# Redesigning a minibinder against a bacterial thioesterase

A tyrosine on an exposed strand marked one end of the binding site on this thioesterase from Pseudomonadota, and two arginines marked the other. The starting 76-residue minibinder paired its third strand with that target strand and laid a helix alongside.

Target sequence: MSELPALIAEARADGDPQRLVAAVPYAGLLGVAFESAALPPVFRLDHRDSNIGNPQPPALHGGVIGAFMEHAAIFHLLWVQGGERLPRVVDIAIDYLRPGQPQATYARCDVRRQGRRVANVGIEAWQISPDGGERVIATARAHFLLAEPG

Starting binder: GVRVRRGTFRLTNPDTGNEVTIDATLRVERDEEDPERVRAHLIPEYSSSSDEDDDLLVLYLIHLILFYLLGFDFFQ

All structures and outcomes here were predicted by computer, not measured. Each variant was compared with the parent sequence, the best design up to that point. Residues belong to the binder unless assigned to the target.

## V38I

Val38, on the pairing strand, made a backbone hydrogen bond with target Tyr96 and packed against it. Predicted affinity was maintained after V38I, and the parent stayed. Isoleucine kept both interactions, suggesting that either β-branched side chain fitted.

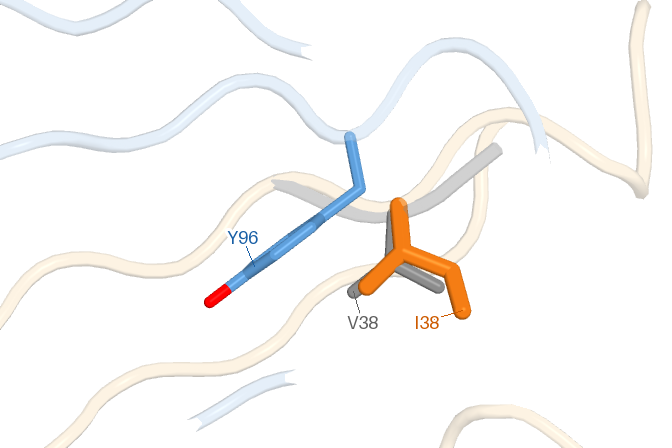
V38I beside target Tyr96, with the old side chain gray, the new one orange and target residues blue. These views use one predicted model apiece and draw its polar contacts as dashes; the text counts only contacts that most of the models share.

## D55M + L59S + L70S

On the helix, Asp55 formed salt bridges with target Arg85 and Arg88, Leu59 touched target His71 and Leu86, and Leu70 met target Gly63. With these mutations, the binder was predicted to be a looser partner. Methionine could not form the salt bridges, and both serines largely lost contact, so losses of charge pairing and packing may both have contributed.

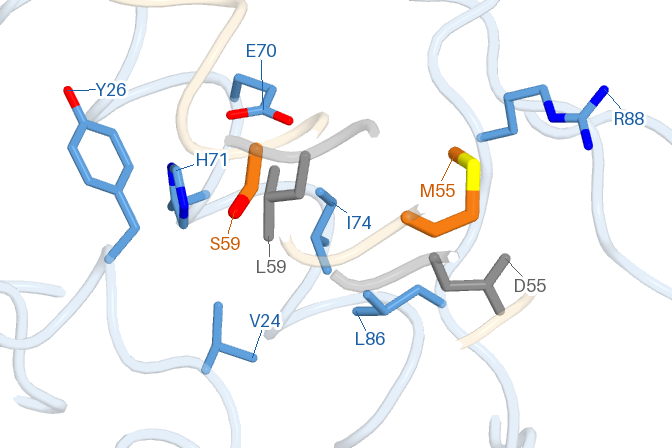
D55M and L59S near target His71, Leu86 and Arg88.

## L70Y

Leu70 rested on target Gly63. Modelled binding after L70Y was greatly reduced. Tyrosine lay against target Gly62 and Tyr96 instead. The contacts alone did not explain the loss, though a polar hydroxyl may have been costly in this tight space.

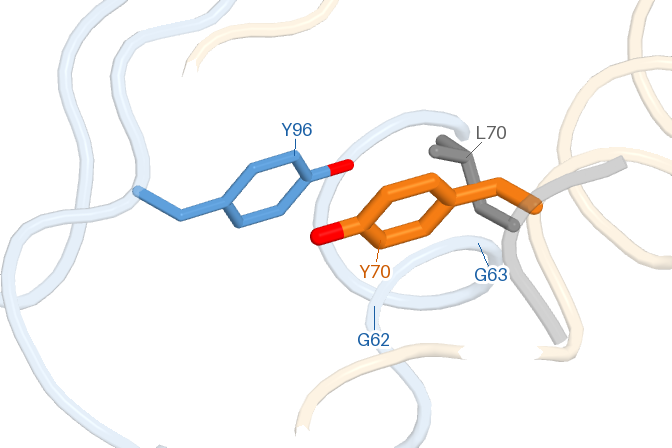
L70Y with target Gly62, Gly63 and Tyr96.

## A40W

Ala40 joined the strand pairing through a backbone hydrogen bond with target Ile94. Predicted affinity fell sharply following A40W. Tryptophan kept that bond and added packing on target Tyr96, but its large ring probably crowded a position suited to a methyl group.

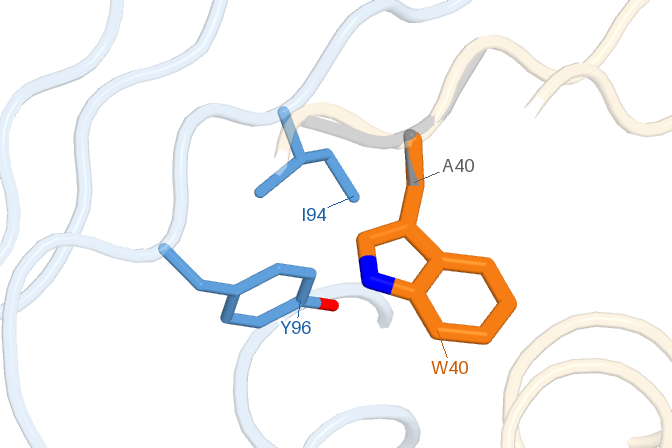
A40W with target Ile94 and Tyr96.

## L42H + L59I + L66Y

Leu42 paired with and packed on target Ile92, Leu59 touched target His71 and Leu86, and Leu66 covered target Gly63 and Ala67. The variant was predicted to be a much looser partner. His42 kept its contacts, but Ile59 moved to target Val24 and Tyr66 retained only target Ala67. The binder shifted, suggesting a poor fit that could not be traced to one mutation.

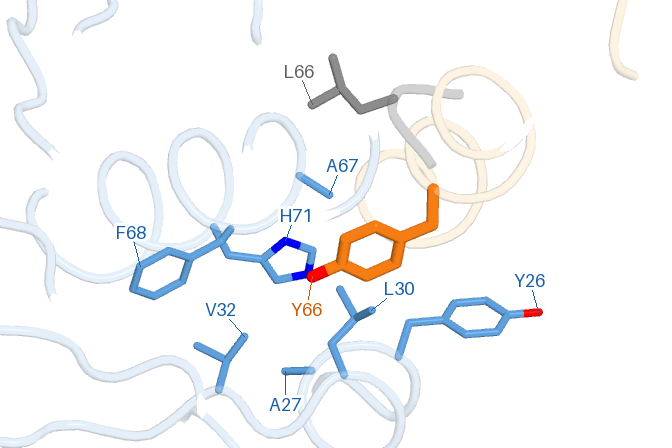
L66Y near target Leu30, Ala67 and His71, with the old binder superimposed on the new pose.

## L42M + L59F + F75Y

Leu42 lay against target Ile92 and Leu59 against target His71 and Leu86, while Phe75 had no consistent contact. Computed binding after these mutations was far weaker. Met42 preserved the pairing and Tyr75 only grazed the target. Phe59 added target Val24 and Ile74, but Leu56 lost most of its packing, perhaps displaced by the ring.

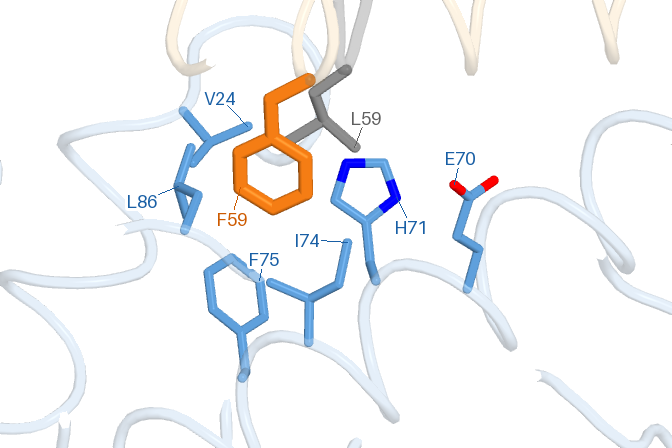
L59F among target Val24, His71, Ile74 and Leu86.

## I43S

Ile43 only brushed target Val90 and Asp91. Predicted affinity held steady following I43S, and the parent stayed. Serine was equally remote, suggesting that this side chain contributed little.

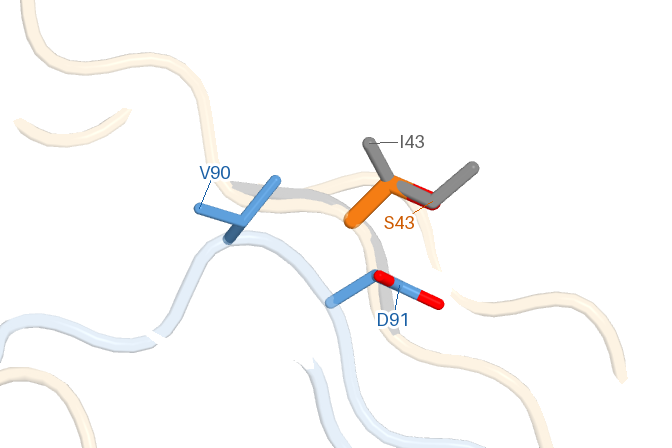
I43S with target Val90 and Asp91.

## A40I + Y60L + F74R

Ala40 paired with target Ile94, Tyr60 touched target Tyr26, and Phe74 lay on target Gly62 and Tyr96. These mutations were expected to make a far looser partner. Ile40 pressed on target Ile94 and Tyr96, Leu60 kept its contact, Arg74 made none, and the binder shifted. Crowding at position 40 was again plausible, as was the loss of the phenyl ring.

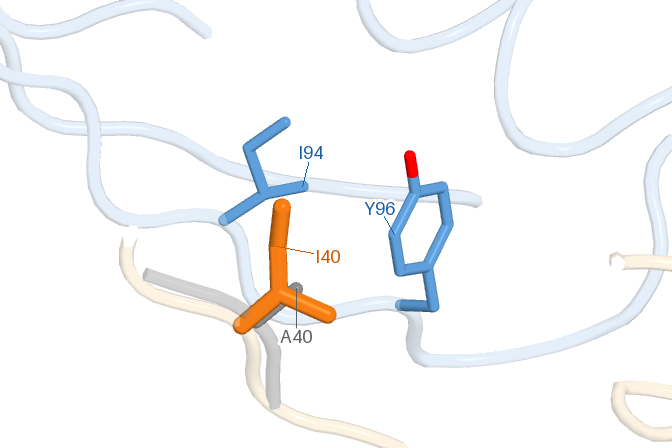
A40I with target Ile94 and Tyr96.

## V58G + Y60D + F74M

Val58 packed on target Arg88, Tyr60 on target Tyr26, and Phe74 on target Gly62 and Tyr96. Modelled binding after the three mutations was greatly reduced. Asp60 still reached target Tyr26, but Gly58 and Met74 made no lasting contact. Lost nonpolar packing was a likely cause, and glycine may also have destabilized the helix.

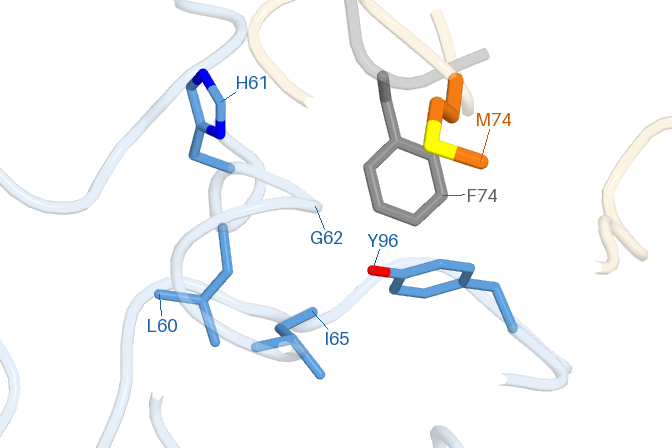
F74M near target His61, Gly62 and Tyr96.

## E36Q + R39M + L56N

Glu36 touched target Pro99, Arg39 skimmed target Ile94 and Asp95, and Leu56 packed on target Leu4, Val24, Pro25 and Leu86. Predicted affinity was essentially maintained, so the parent stayed. Gln36 and Met39 made only glancing contact. Asn56 hydrogen-bonded to the backbone of target Ala23, possibly offsetting the lost packing.

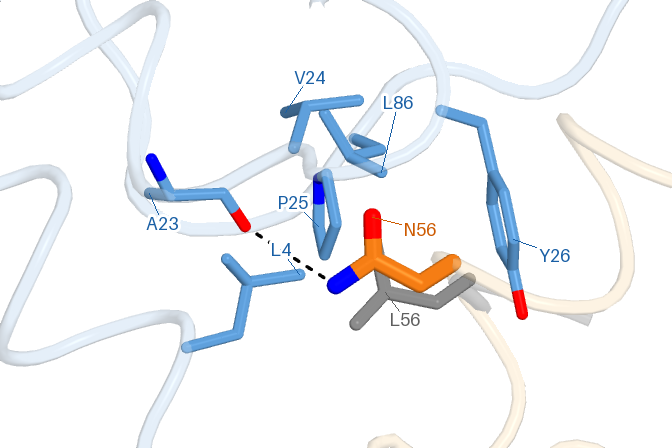
L56N near target Leu4, Ala23, Val24 and Pro25.

## I43E + D55A + L66Y

Ile43 was peripheral, Asp55 bridged target Arg85 and Arg88, and Leu66 covered target Gly63 and Ala67. The variant was predicted to be a much looser partner. Glu43 lay against target Asp91, bringing like charges together, while Ala55 and Tyr66 lost contact. Any of the three could have been responsible.

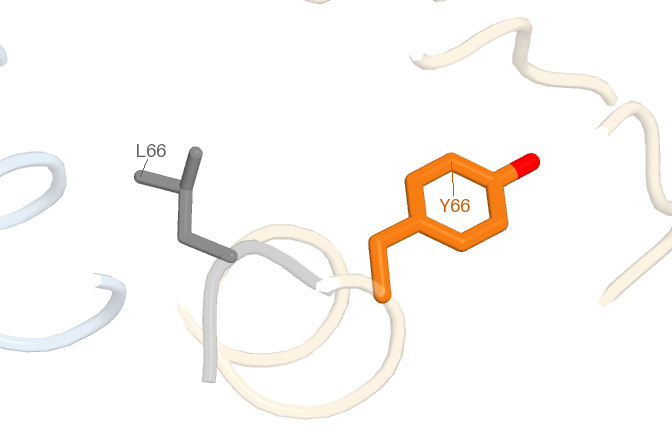
L66Y, with the old binder superimposed on the new pose and no target residue close enough to draw.

## E52P

Glu52, at the start of the helix, packed on target Arg85. Computed binding after E52P improved, and this variant became the parent sequence. Proline touched the same arginine, so contacts did not explain the gain. Proline is often favorable in a helix's first turn and may have steadied the backbone.

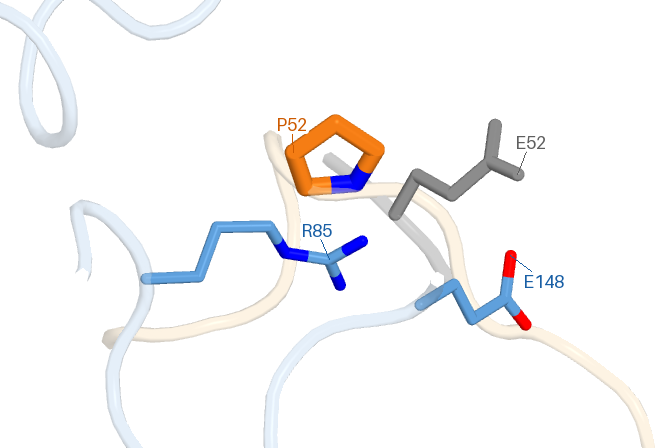
E52P with target Arg85 and Glu148.

## V58I

Val58 leaned on target Arg88. Predicted affinity was maintained following V58I, which was not carried forward. Isoleucine made the same contact, its extra carbon apparently adding little.

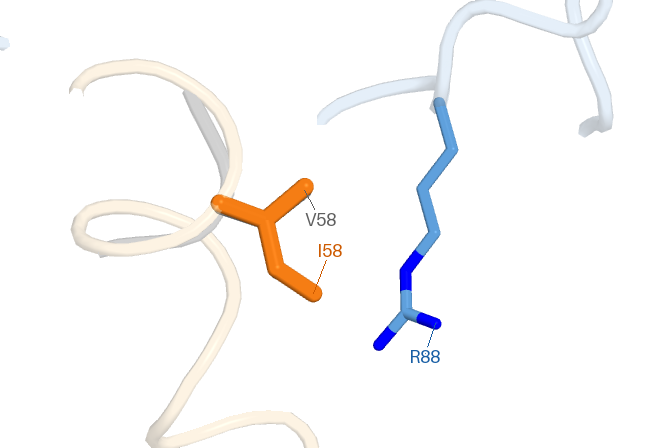
V58I with target Arg88.

## P44L + I62T + H63T

Pro44 touched target Val89, Ile62 target Glu70, and His63 target Leu30 and Ala67. These mutations were predicted to make a tighter partner, which became the new parent sequence. Leu44, with the amide hydrogen that proline lacks, formed a backbone hydrogen bond with target Val90. Thr62 hydrogen-bonded to target Glu70, Thr63 touched target His71, and Leu59 gained packing. Longer strand pairing and a better-seated helix were both plausible causes, but no mutation was tested alone.

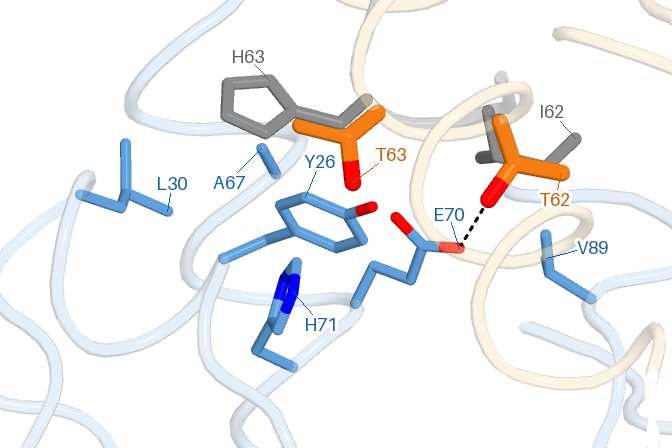
I62T and H63T near target Ala67, Glu70, His71 and Val89.

## R37S + Y46W + Q76K

Arg37 touched target Leu97, Tyr46 packed on target Arg88 and Val89 and hydrogen-bonded to the latter's backbone, and Gln76 was free. Modelled binding after these mutations was reduced. Ser37 made little contact and Lys76 none. Trp46 reached target Leu145 but lacked the hydrogen bond, and Ser49 lost its bond to target Arg88, which together may have loosened this end.

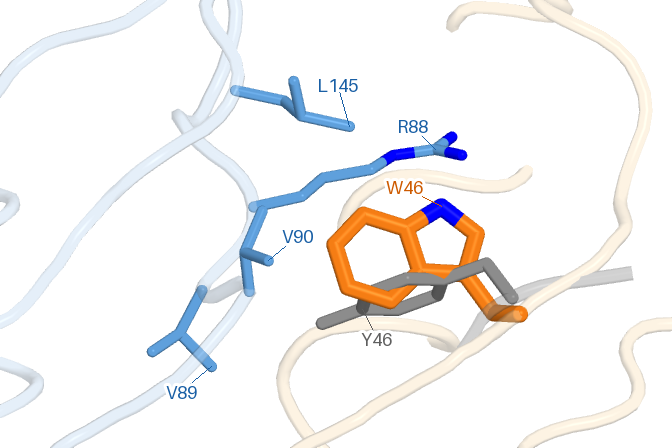
Y46W with target Arg88, Val89 and Leu145.

## L56V + Y60W + L66M

Leu56 now packed on target Met1, Leu4, Val24 and Pro25, Tyr60 on target Tyr26, and Leu66 on target Ala67 and Glu70. Predicted affinity was about the same, and the parent stayed. Val56 touched target Met1 and Tyr26, Trp60 kept the aromatic contact, and Met66 added target Gly66. Nonpolar coverage seemed rearranged rather than improved.

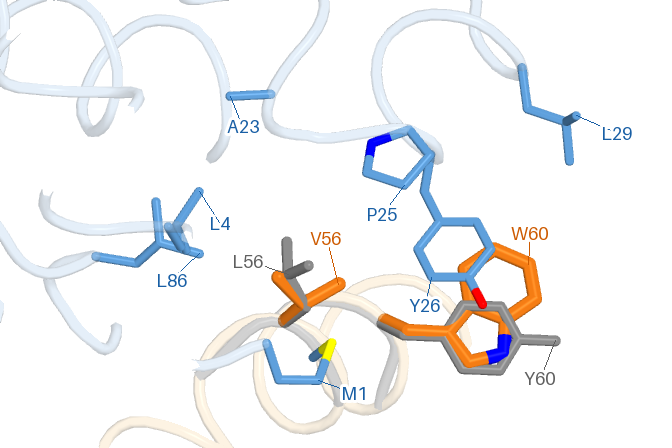
L56V and Y60W near target Met1, Leu4, Pro25 and Tyr26.

## V38I + L66M + L70F

Val38 lay against target Tyr96, Leu66 against target Ala67 and Glu70, and Leu70 against target Gly63. The variant was predicted to be an unchanged partner and was not adopted. Ile38 kept its contacts, Met66 added target Gly63 and Gly66, and Phe70 added target Gly62, Ile94 and Tyr96. This tolerance of phenylalanine hinted that tyrosine's hydroxyl had been the earlier problem, although the surrounding sequence differed.

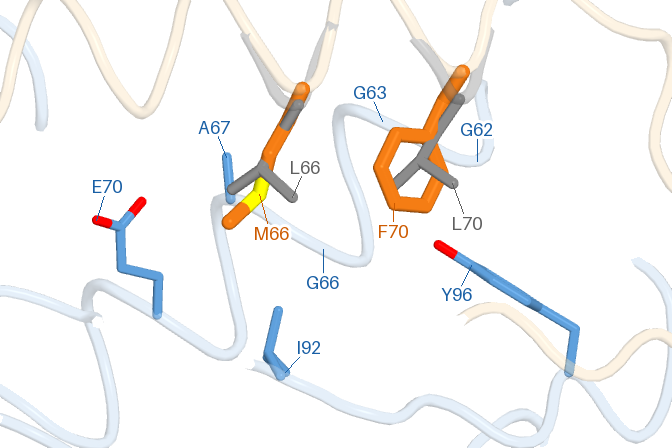
L66M and L70F near target Gly62, Gly63, Gly66 and Tyr96.

## L56F + T62K + L70W

Leu56 packed near the target's N-terminus, Thr62 hydrogen-bonded to target Glu70, and Leu70 met target Gly63. Computed binding after these mutations was reduced. Phe56 and Trp70 touched more residues, and Lys62 formed a salt bridge with target Glu70. However, Leu59 lost target Glu70 and Leu86, suggesting that the larger side chains had unseated the helix.

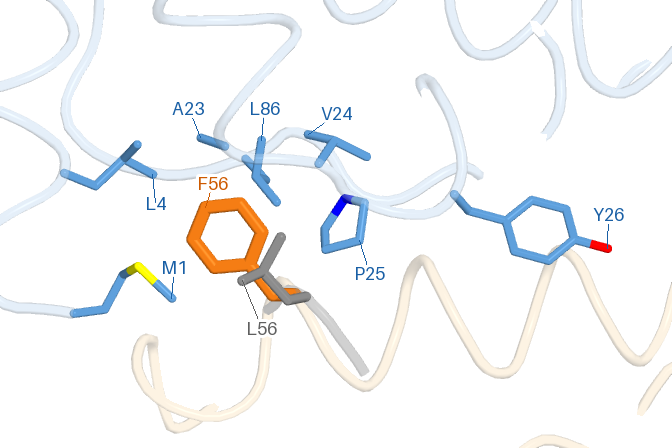
L56F among target Met1, Leu4, Ala23, Val24 and Leu86.

## The resulting design

The best design carried E52P + P44L + I62T + H63T. It was predicted to bind better than the starting sequence, with a confidently modelled interface.

Final binder: GVRVRRGTFRLTNPDTGNEVTIDATLRVERDEEDPERVRAHLILEYSSSSDPDDDLLVLYLTTLILFYLLGFDFFQ

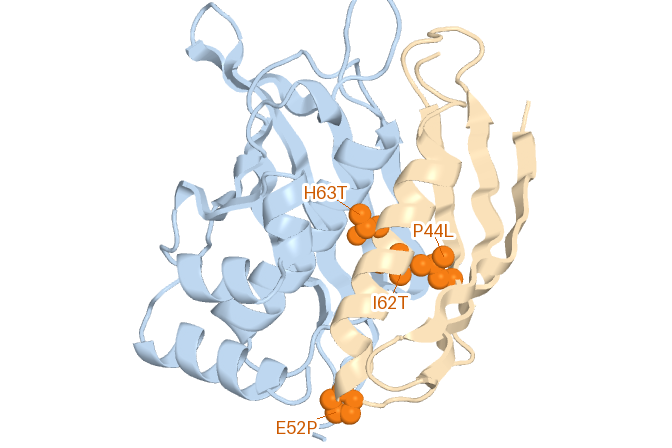
The final complex, with the target pale blue, the binder pale orange and the mutated side chains as orange spheres.

## What the target wanted

The predictions favored a binder strand whose positions 38, 40, 42 and 44 made backbone hydrogen bonds with target Tyr96, Ile94, Ile92 and Val90. Valine or isoleucine suited position 38, and alanine suited position 40. The best design also kept Leu42, with Tyr46 bonding to target Val89 and Phe74 covering target Tyr96.

On the helix, the predictions favored proline at 52, aspartate at 55 facing target Arg85 and Arg88, leucine at 59, and threonines at 62 and 63 beside target Glu70 and His71. Position 60 accepted tyrosine or tryptophan, 66 leucine or methionine, and 70 leucine or phenylalanine. Much of this evidence came from combined mutations.

The clearest choices to avoid were tryptophan at 40 and tyrosine at 70, each predicted to be very damaging alone. Tyrosine at 66 and replacement of Asp55, Leu59 or Phe74 appeared only in variants with weaker predicted binding.